Mutational analysis of a nanobody designed against a Gilvibacter C40 family peptidase

The target is a C40 family peptidase from Gilvibacter, possibly a single domain of the protein. Its sequence is: MKKYYLLPLLLLMIACGSKQNTRTSRTTKTTTRTTSSATNSNAKAEQIISYAKSFEGVKYRYGGTSRSGMDCSGLIFTAFKQAGFQLPRVSRDMATRGKAISLSQINPGDLLFFQTNKSRNVINHVGLIVSNSGGEISFIHATTSRGVIVSKLTENYWRSAFVGARRVL

The starting nanobody, numbered sequentially along the chain, is: QVQLVESGGGLVQAGGSLRLSCAASRSVSSVDIDGWYRQAPGKQRELVADILIGGSLNYADSVKGRFTIARDNAKNTAYLQMNSLKPEDTAVYYCNAKSYAVIVRDLWGQGTQVTVSS

Structure prediction before any mutation:
């Protein structure tokens, strides 16, 4: 499965965060809240990560939540849903959930949020942290050019686009 | 709301050492103290050292091999060990943090004076 740096990826990724999806529109028209208080944190994080990794290679599809194609928030939405967590469908709304966490305090299972459109503070991309070994943060996400891949936060493109992290578990 | 507090500055003779510390005024999980800057009289504020995403350490050429930045994540405290100090290291030293409460933004301390006498 599975895109960078050039180009127009920035413009295409806005669509990931802003477009209504048929199912999410039904849900996001109301204030959606998700609570993680009823779950086991470390075991749930490993379950969600393992499931998200099973989609590695899946092609990008705007609005997608399945092996036939996924967008950035669709991957995260689907992986958390399988573990019993209901997150908002759109990355910008996901970024309002849970607890804000600095990079020095992150764990696998935390979410990374990105802004690829420099003109405004608009979150339009999300990834799931899969490891943090010696400060080397890796995350899984759905990208327009390469589908679902694991990337490192130290890659220049993602480092410069990074705007925040959240713990929802 | 969160303030950064520097300490450890002072007067020292050339060749000496100082250790600066910087801590947040209260404990929060959404702040990383990542950097040290300095401003000498009549000059612009310049980077001294920072901790990059991924944990790599970055130093200004003028301090490489003499200064060491470190962070204690449990205490959310950053340190700058300054060895082999020179008169040209005389400046106000500021710490810098990233705040993640909404969108990542910079926070600055009020500064601590370091004076290196010849």
């Amino acid at each position: 499965m599975k895109k960078y740096y050039l180009l127009p990826l920035l413009l295409l990724m806005i669509a990931c965060g802003s477009k209504q999806n048929t199912r999410t529109s039904r849900t996001t028209k109301t204030t959606t809240r998700t609570t993680s208080s009823a779950t086991n944190s470390n075991a749930k994080a490993e379950q969600i990560i393992s499931y998200a990794k099973s989609f590695e290679g899946v092609k990008y599809r705007y609005g997608g939540t399945s092996r036939s194609g996924m967008d950035c928030s669709g991957l995260i939405f689907t992986a958390f849903k399988q573990a019993g967590f209901q997150l908002p469908r759109v990355s910008r709304d996901m970024a309002t959930r849970g607890k804000a966490i600095s990079l020095s305090q992150i764990n696998p299972g935390d979410l990374l949020f990105f802004q690829t459109n420099k003109s405004r503070n608009v979150i339009n991309h999300v990834g799931l942290i899969v490891s943090n070994s010696g400060g080397e943060i890796s995350f899984i996400h759905a990208t327009t050019s390469r589908g679902v891949i694991v990337s490192k936060l130290t890659e220049n493109y993602w480092r410069s686009a990074f705007v925040g992290a959240r713990r929802v578990l | 709301q969160v303030q950064l507090v520097e300490s450890g500055g002072g007067l020292v003779q050339a060749g000496g050492s100082l250790r600066l510390s910087c801590a947040a005024s209260r404990s929060v999980s959404s702040v990383d103290i990542d950097g040290w800057y300095r401003q000498a009289p009549g000059k612009q504020r310049e980077l001294v050292a920072d901790i990059l995403i991924g944990g790599s350490l970055n130093y200004a050429d003028s301090v490489k091999g003499r200064f060491t930045i470190a962070r204690d994540n449990a205490k959310n405290t950053a340190y700058l060990q300054m060895n082999s100090l020179k008169p040209e290291d005389t400046a106000v030293y500021y710490c810098n943090a990233k705040s993640y409460a909404v969108i990542v933004r910079d926070l600055w301390g009020q500064g601590t004076q370091v004076t290196v006498s010849s």

The site includes the target's Ala100 to Gln105 stretch, a surface around Leu153 and Arg159, and the segment from Phe162 to Arg166. These face mainly the binder's CDR1, CDR2 and CDR3, respectively. All structures and binding effects described here are computed, not measured. Each variant is compared with the parent sequence, meaning the best design up to that point.

Mutating valine 104 to arginine in CDR3 is predicted to improve binding. Both residues rest against target Val163 and form a backbone-to-backbone hydrogen bond with it, while binder Tyr100 loses contact with target Leu103. These contacts do not explain the gain. The variant becomes the parent sequence.

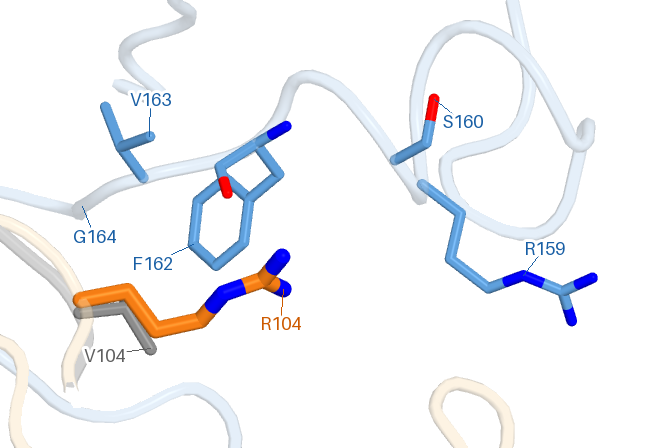
Valine 104 to arginine near target Phe162 and Val163, with the old side chain gray, the new one orange and target residues blue. Only one of the repeated predictions is pictured each time, with dashes for its possible hydrogen bonds; some don't hold up in repeat predictions, and the text doesn't count them.

Changing arginine 104 to proline is predicted to be very harmful, and the complex cannot be modelled reliably. Proline lacks an amide hydrogen and restricts the backbone, which probably disrupts the pairing with target Val163. Arginine stays.

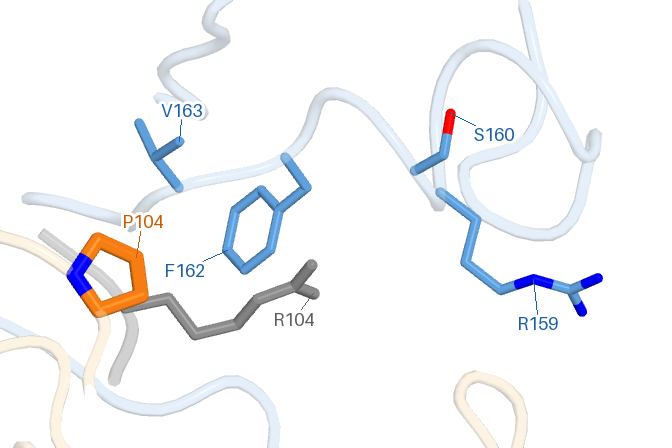
Arginine 104 to proline near target Arg159, Phe162 and Val163.

With glycine 54 to phenylalanine in CDR2, computed binding drops sharply and the binder's placement becomes uncertain. The glycine only grazes target Gly134, Gly135 and Thr154. There may be no room for a ring, or the loop may need glycine's flexibility, and the mutation is dropped.

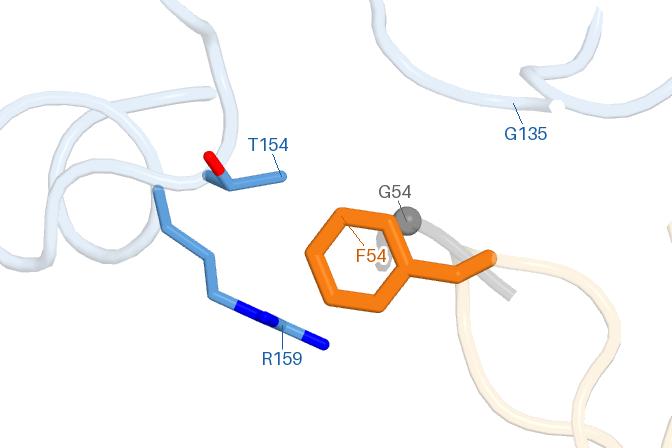
Glycine 54 to phenylalanine near target Gly135, Thr154 and Arg159.

The mutation serine 30 to proline in CDR1 is expected to enhance affinity greatly. Serine touches target Ala100, whereas proline also reaches Ile101. Binder Ser29 loses its hydrogen bonds to target Ala100 and Ser102, but binder Tyr100, Ile103 and Arg104 gain contacts with target Ile101, Ile123 and Phe162, respectively. The rigid, nonpolar ring appears to seat both loops better, outweighing the lost bonds. Pro30 joins the parent sequence.

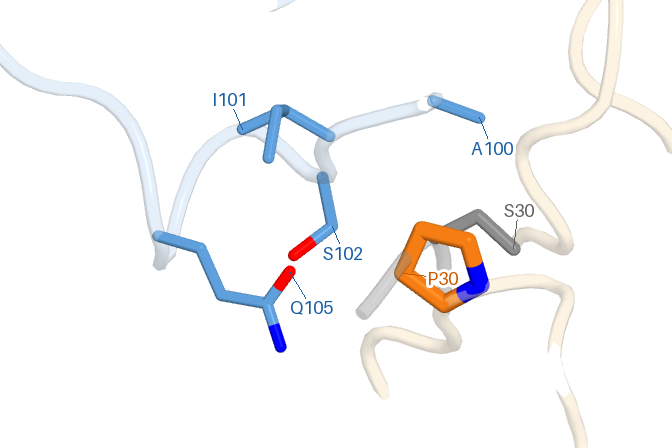
Serine 30 to proline near target Ala100, Ile101 and Ser102.

A variant combining aspartate 32 to tyrosine, glycine 54 to proline and valine 102 to isoleucine is predicted to bind much worse, with no dependable model of the complex. In the parent, Asp32 hydrogen bonds to target Ser102 and Ser104 and to the backbone of Leu103 and Ser104, a network tyrosine is unlikely to reproduce. Binder Gly54 and Val102 make only faint contacts. The individual effects cannot be separated, and none of the mutations is kept.

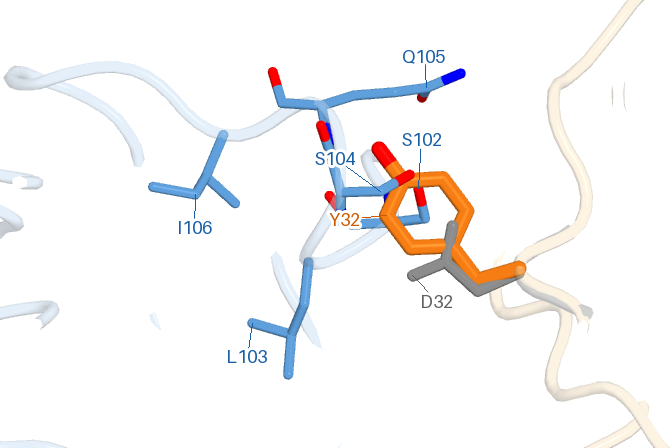
Aspartate 32 to tyrosine, laid onto the parent's pose, near target Ser102, Leu103 and Ser104.

Together, aspartate 32 to glycine, tyrosine 100 to phenylalanine and alanine 101 to phenylalanine are predicted to impair binding severely. No trustworthy pose emerges. Glycine removes the hydrogen-bonding carboxylate, binder position 100 loses its hydroxyl, and a bulky ring replaces binder Ala101, whose backbone bonds to target Arg166. Any of these could be responsible, and the parent is retained.

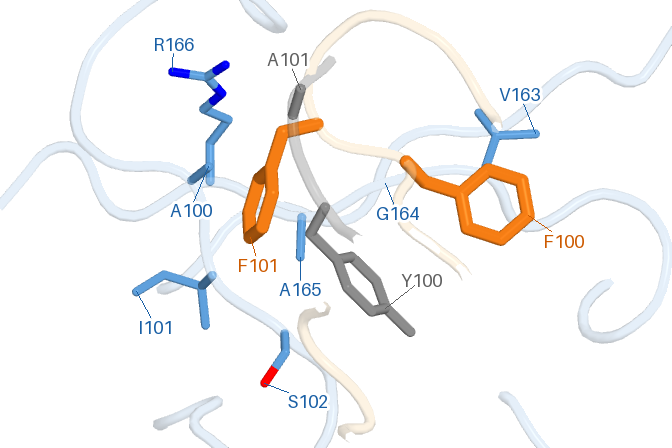
Tyrosine 100 and alanine 101 to phenylalanine, laid onto the parent's pose, near target Ile101, Ser102 and Arg166.

Computed binding also goes far down with proline 30 to serine, serine 99 to aspartate and arginine 104 to proline. Ser30 loses target Ile101, although binder Ser29 recovers its hydrogen bonds. Pro104 still touches target Val163 but loses the backbone bond and the contact with Phe162. Binder Tyr100 and Ile103 also lose contacts, while neither residue at position 99 steadily engages the target. The decline fits the earlier results at positions 30 and 104, leaving the effect of Asp99 unknown. The variant is discarded.

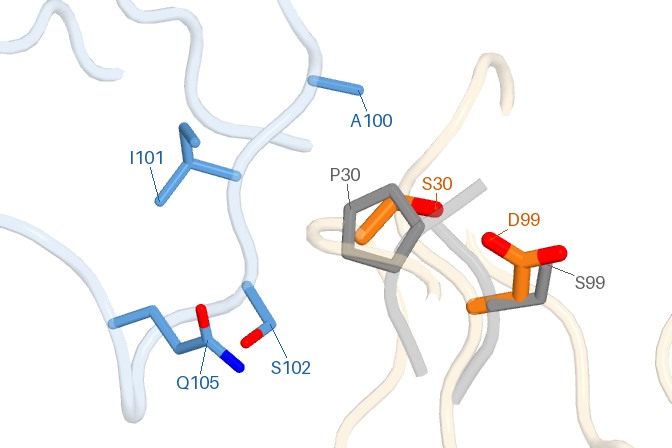
Proline 30 to serine and serine 99 to aspartate, with target Ala100, Ile101 and Ser102.

The combination of aspartate 32 to threonine, tyrosine 100 to aspartate and arginine 104 to lysine is expected to reduce affinity greatly, and its binding mode is unresolved. Lysine preserves the charge at position 104, but threonine lacks the carboxylate that faces the target's serines, and Asp100 replaces a ring with a charge beside nonpolar target residues. No single cause is isolated, and the parent stands.

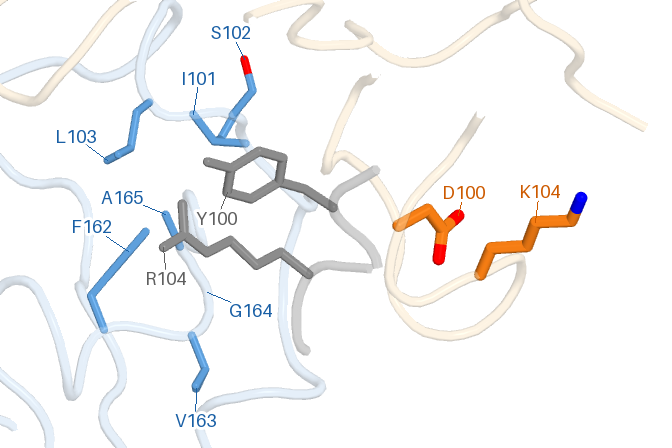
Tyrosine 100 to aspartate and arginine 104 to lysine, laid onto the parent's pose, near target Ile101, Phe162 and Val163.

On its own, tyrosine 100 to serine in CDR3 is predicted to be very harmful, leaving the binder without a well-defined position. The tyrosine lies against target Ile101, Ser102, Leu103 and Phe162, bridging separate stretches of the site. Serine keeps a hydroxyl but cannot fill this space, which suggests that the ring matters. Tyrosine remains.

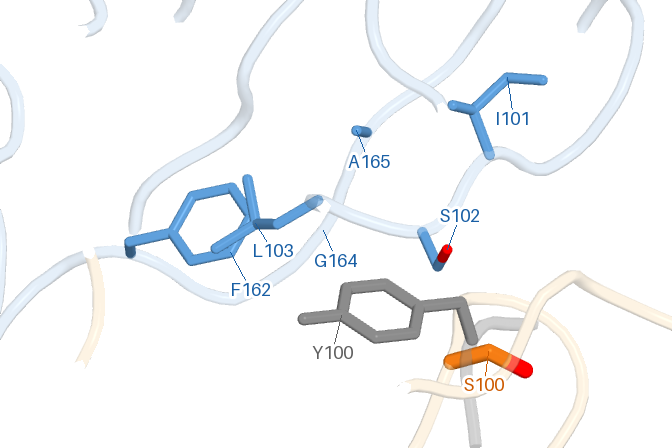
Tyrosine 100 to serine, laid onto the parent's pose, near target Ile101, Leu103 and Phe162.

Valine 102 to proline in CDR3 is predicted to impair binding. Valine brushes target Ala95, Thr96, Ile123, Val163, Gly164 and Arg166, and proline keeps only the light contacts with Val163, Gly164 and Arg166. Binder Ala101 loses its bond to target Arg166, and binder Tyr100 and Arg104 lose target Ile101 and Phe162, respectively. Proline probably distorts the loop, a cost not offset by a new contact between binder Asp32 and target Ser102. Valine is kept.

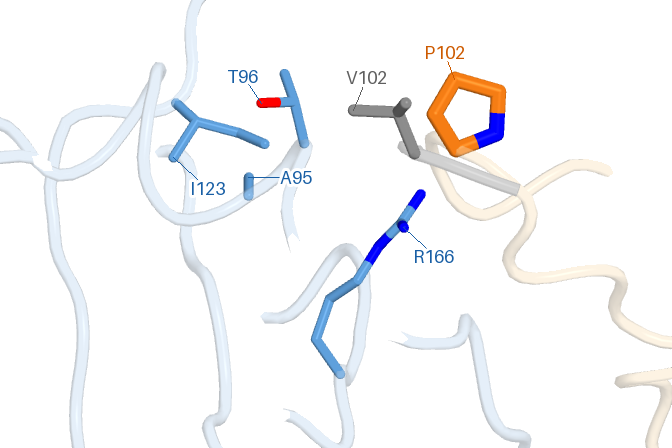
Valine 102 to proline near target Ala95, Thr96, Ile123 and Arg166.

Mutating proline 30 to glutamate sends computed binding steeply down. Like serine, glutamate touches target Ala100 but misses Ile101. The hydrogen bonds of binder Ser29 return, and the CDR3 contacts gained with proline disappear. This supports the inference that proline's shape organizes the interface, and Pro30 is retained.

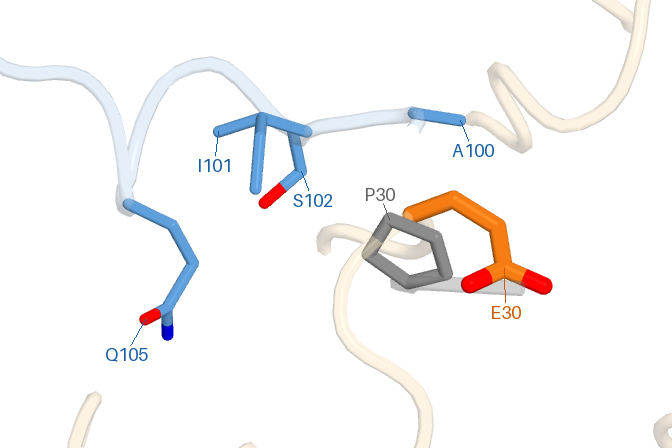
Proline 30 to glutamate near target Ala100, Ile101 and Ser102.

With arginine 104 to phenylalanine, the nanobody is predicted to bind much worse, and its docking is uncertain. Arginine lies along target Phe162 and Val163. Since valine also allows the backbone pairing here, the difficulty may be the broad, rigid ring rather than the loss of charge alone. The parent is unchanged.

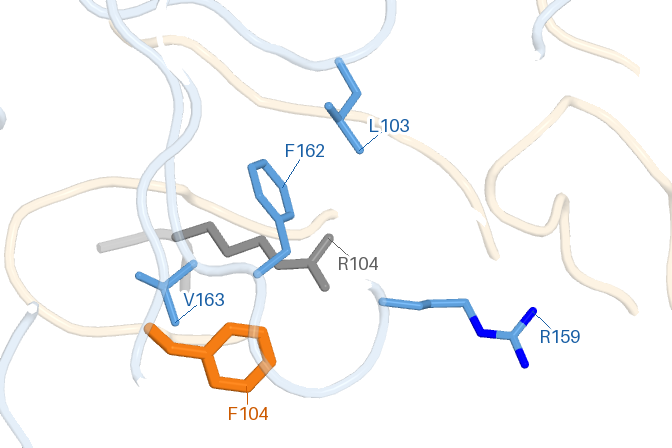
Arginine 104 to phenylalanine, laid onto the parent's pose, near target Arg159, Phe162 and Val163.

The set of isoleucine 33 to proline in CDR1 with leucine 52 to lysine and glycine 55 to asparagine in CDR2 is predicted to be helpful. Positions 33 and 52 have no persistent target contact before or after. Asn55, unlike the glycine, hydrogen bonds to the backbone of target Gly134, a suitable partner for an amide side chain. That bond may contribute, but so may changes in loop shape. All three mutations enter the parent sequence.

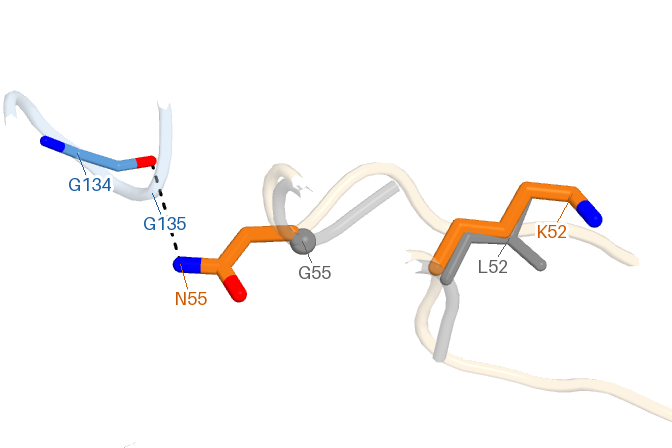
Glycine 55 to asparagine and leucine 52 to lysine, with target Gly134 and Gly135.

Combining isoleucine 53 to methionine, glycine 54 to asparagine and arginine 104 to isoleucine is expected to reduce affinity substantially. Met53 keeps target Leu103, Leu153 and Arg159 and adds Thr154. Ile104 keeps arginine's contacts and adds target Gly164, while Asn54 stays as peripheral as glycine. Binder Asn55, however, loses its bond to target Gly134. An altered CDR2 shape could be involved, but the contacts explain the decline only in part. The variant is set aside.

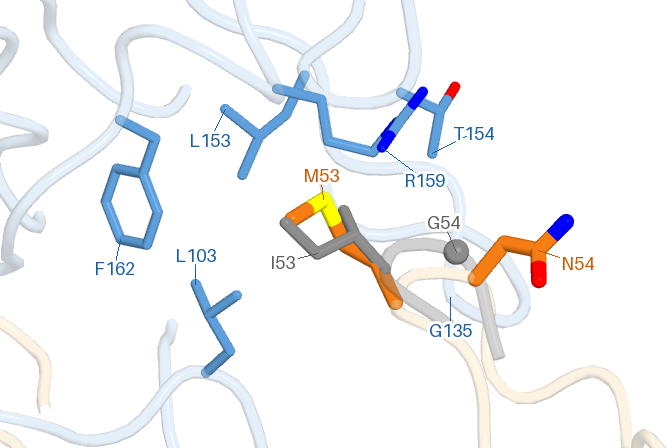
Isoleucine 53 to methionine and glycine 54 to asparagine near target Leu103, Leu153, Thr154 and Arg159.

Valine 31 to lysine in CDR1 is predicted to impair binding strongly. Valine has no steady target contact, and lysine only skims target Ser102, yet the binder shifts. Binder Pro30 loses target Ile101 and Ser102, and binder Tyr100 loses Ile101, while framework Asn73 comes against target Ser104. Valine may therefore support the shape of CDR1, and it is kept.

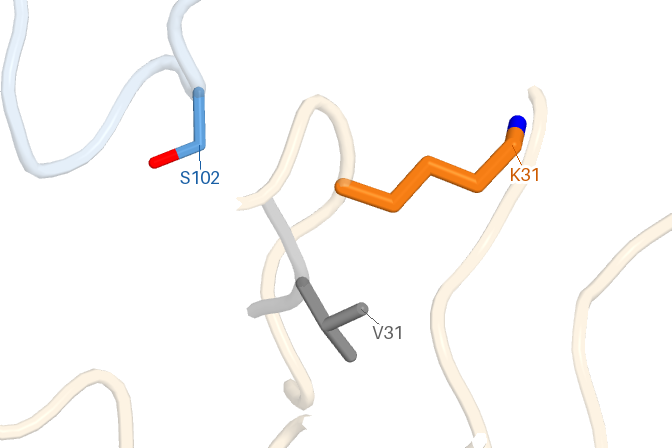
Valine 31 to lysine near target Ser102.

The best design overall carries Pro30, Pro33, Lys52, Asn55 and Arg104. It is predicted to bind much better than the starting nanobody, and its interface is modelled with confidence. Its sequence is: QVQLVESGGGLVQAGGSLRLSCAASRSVSPVDPDGWYRQAPGKQRELVADIKIGNSLNYADSVKGRFTIARDNAKNTAYLQMNSLKPEDTAVYYCNAKSYAVIRRDLWGQGTQVTVSS

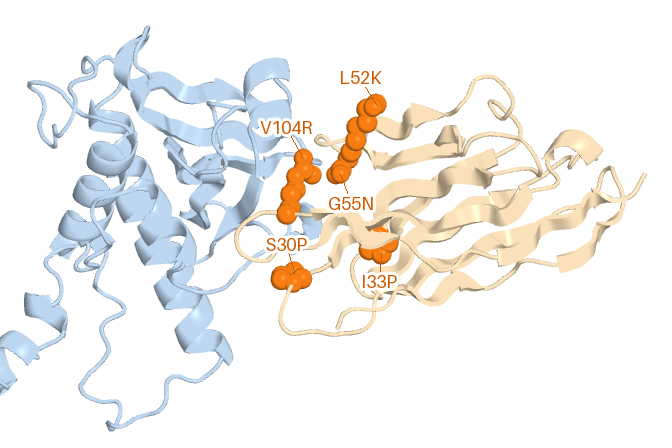
The final complex, with the target pale blue, the binder pale orange and side chains that differ from the start as orange spheres.

For this target, the predictions favor proline at binder position 30 against target Ala100 to Ser102, and a large ring at position 100, here tyrosine, between target Ile101, Leu103 and Phe162. At position 104 they favor arginine, with its backbone paired to target Val163. The modelled interface also draws on nonpolar Ile53 against target Leu103, Leu153 and Arg159, on Ile103 against target Ile123 and Val163, and on hydrogen bonds from Asp32 to the target's Ser102 to Ser104 stretch and from Asn55 to target Gly134. The preferences at these positions are less certain, since none is varied alone. The predictions disfavor serine or glutamate at binder position 30, lysine at 31, serine at 100, proline at 102 or 104, and phenylalanine at 54 or 104. They favor keeping Val31, Gly54 and Val102, which make little direct contact but appear to help shape the loops.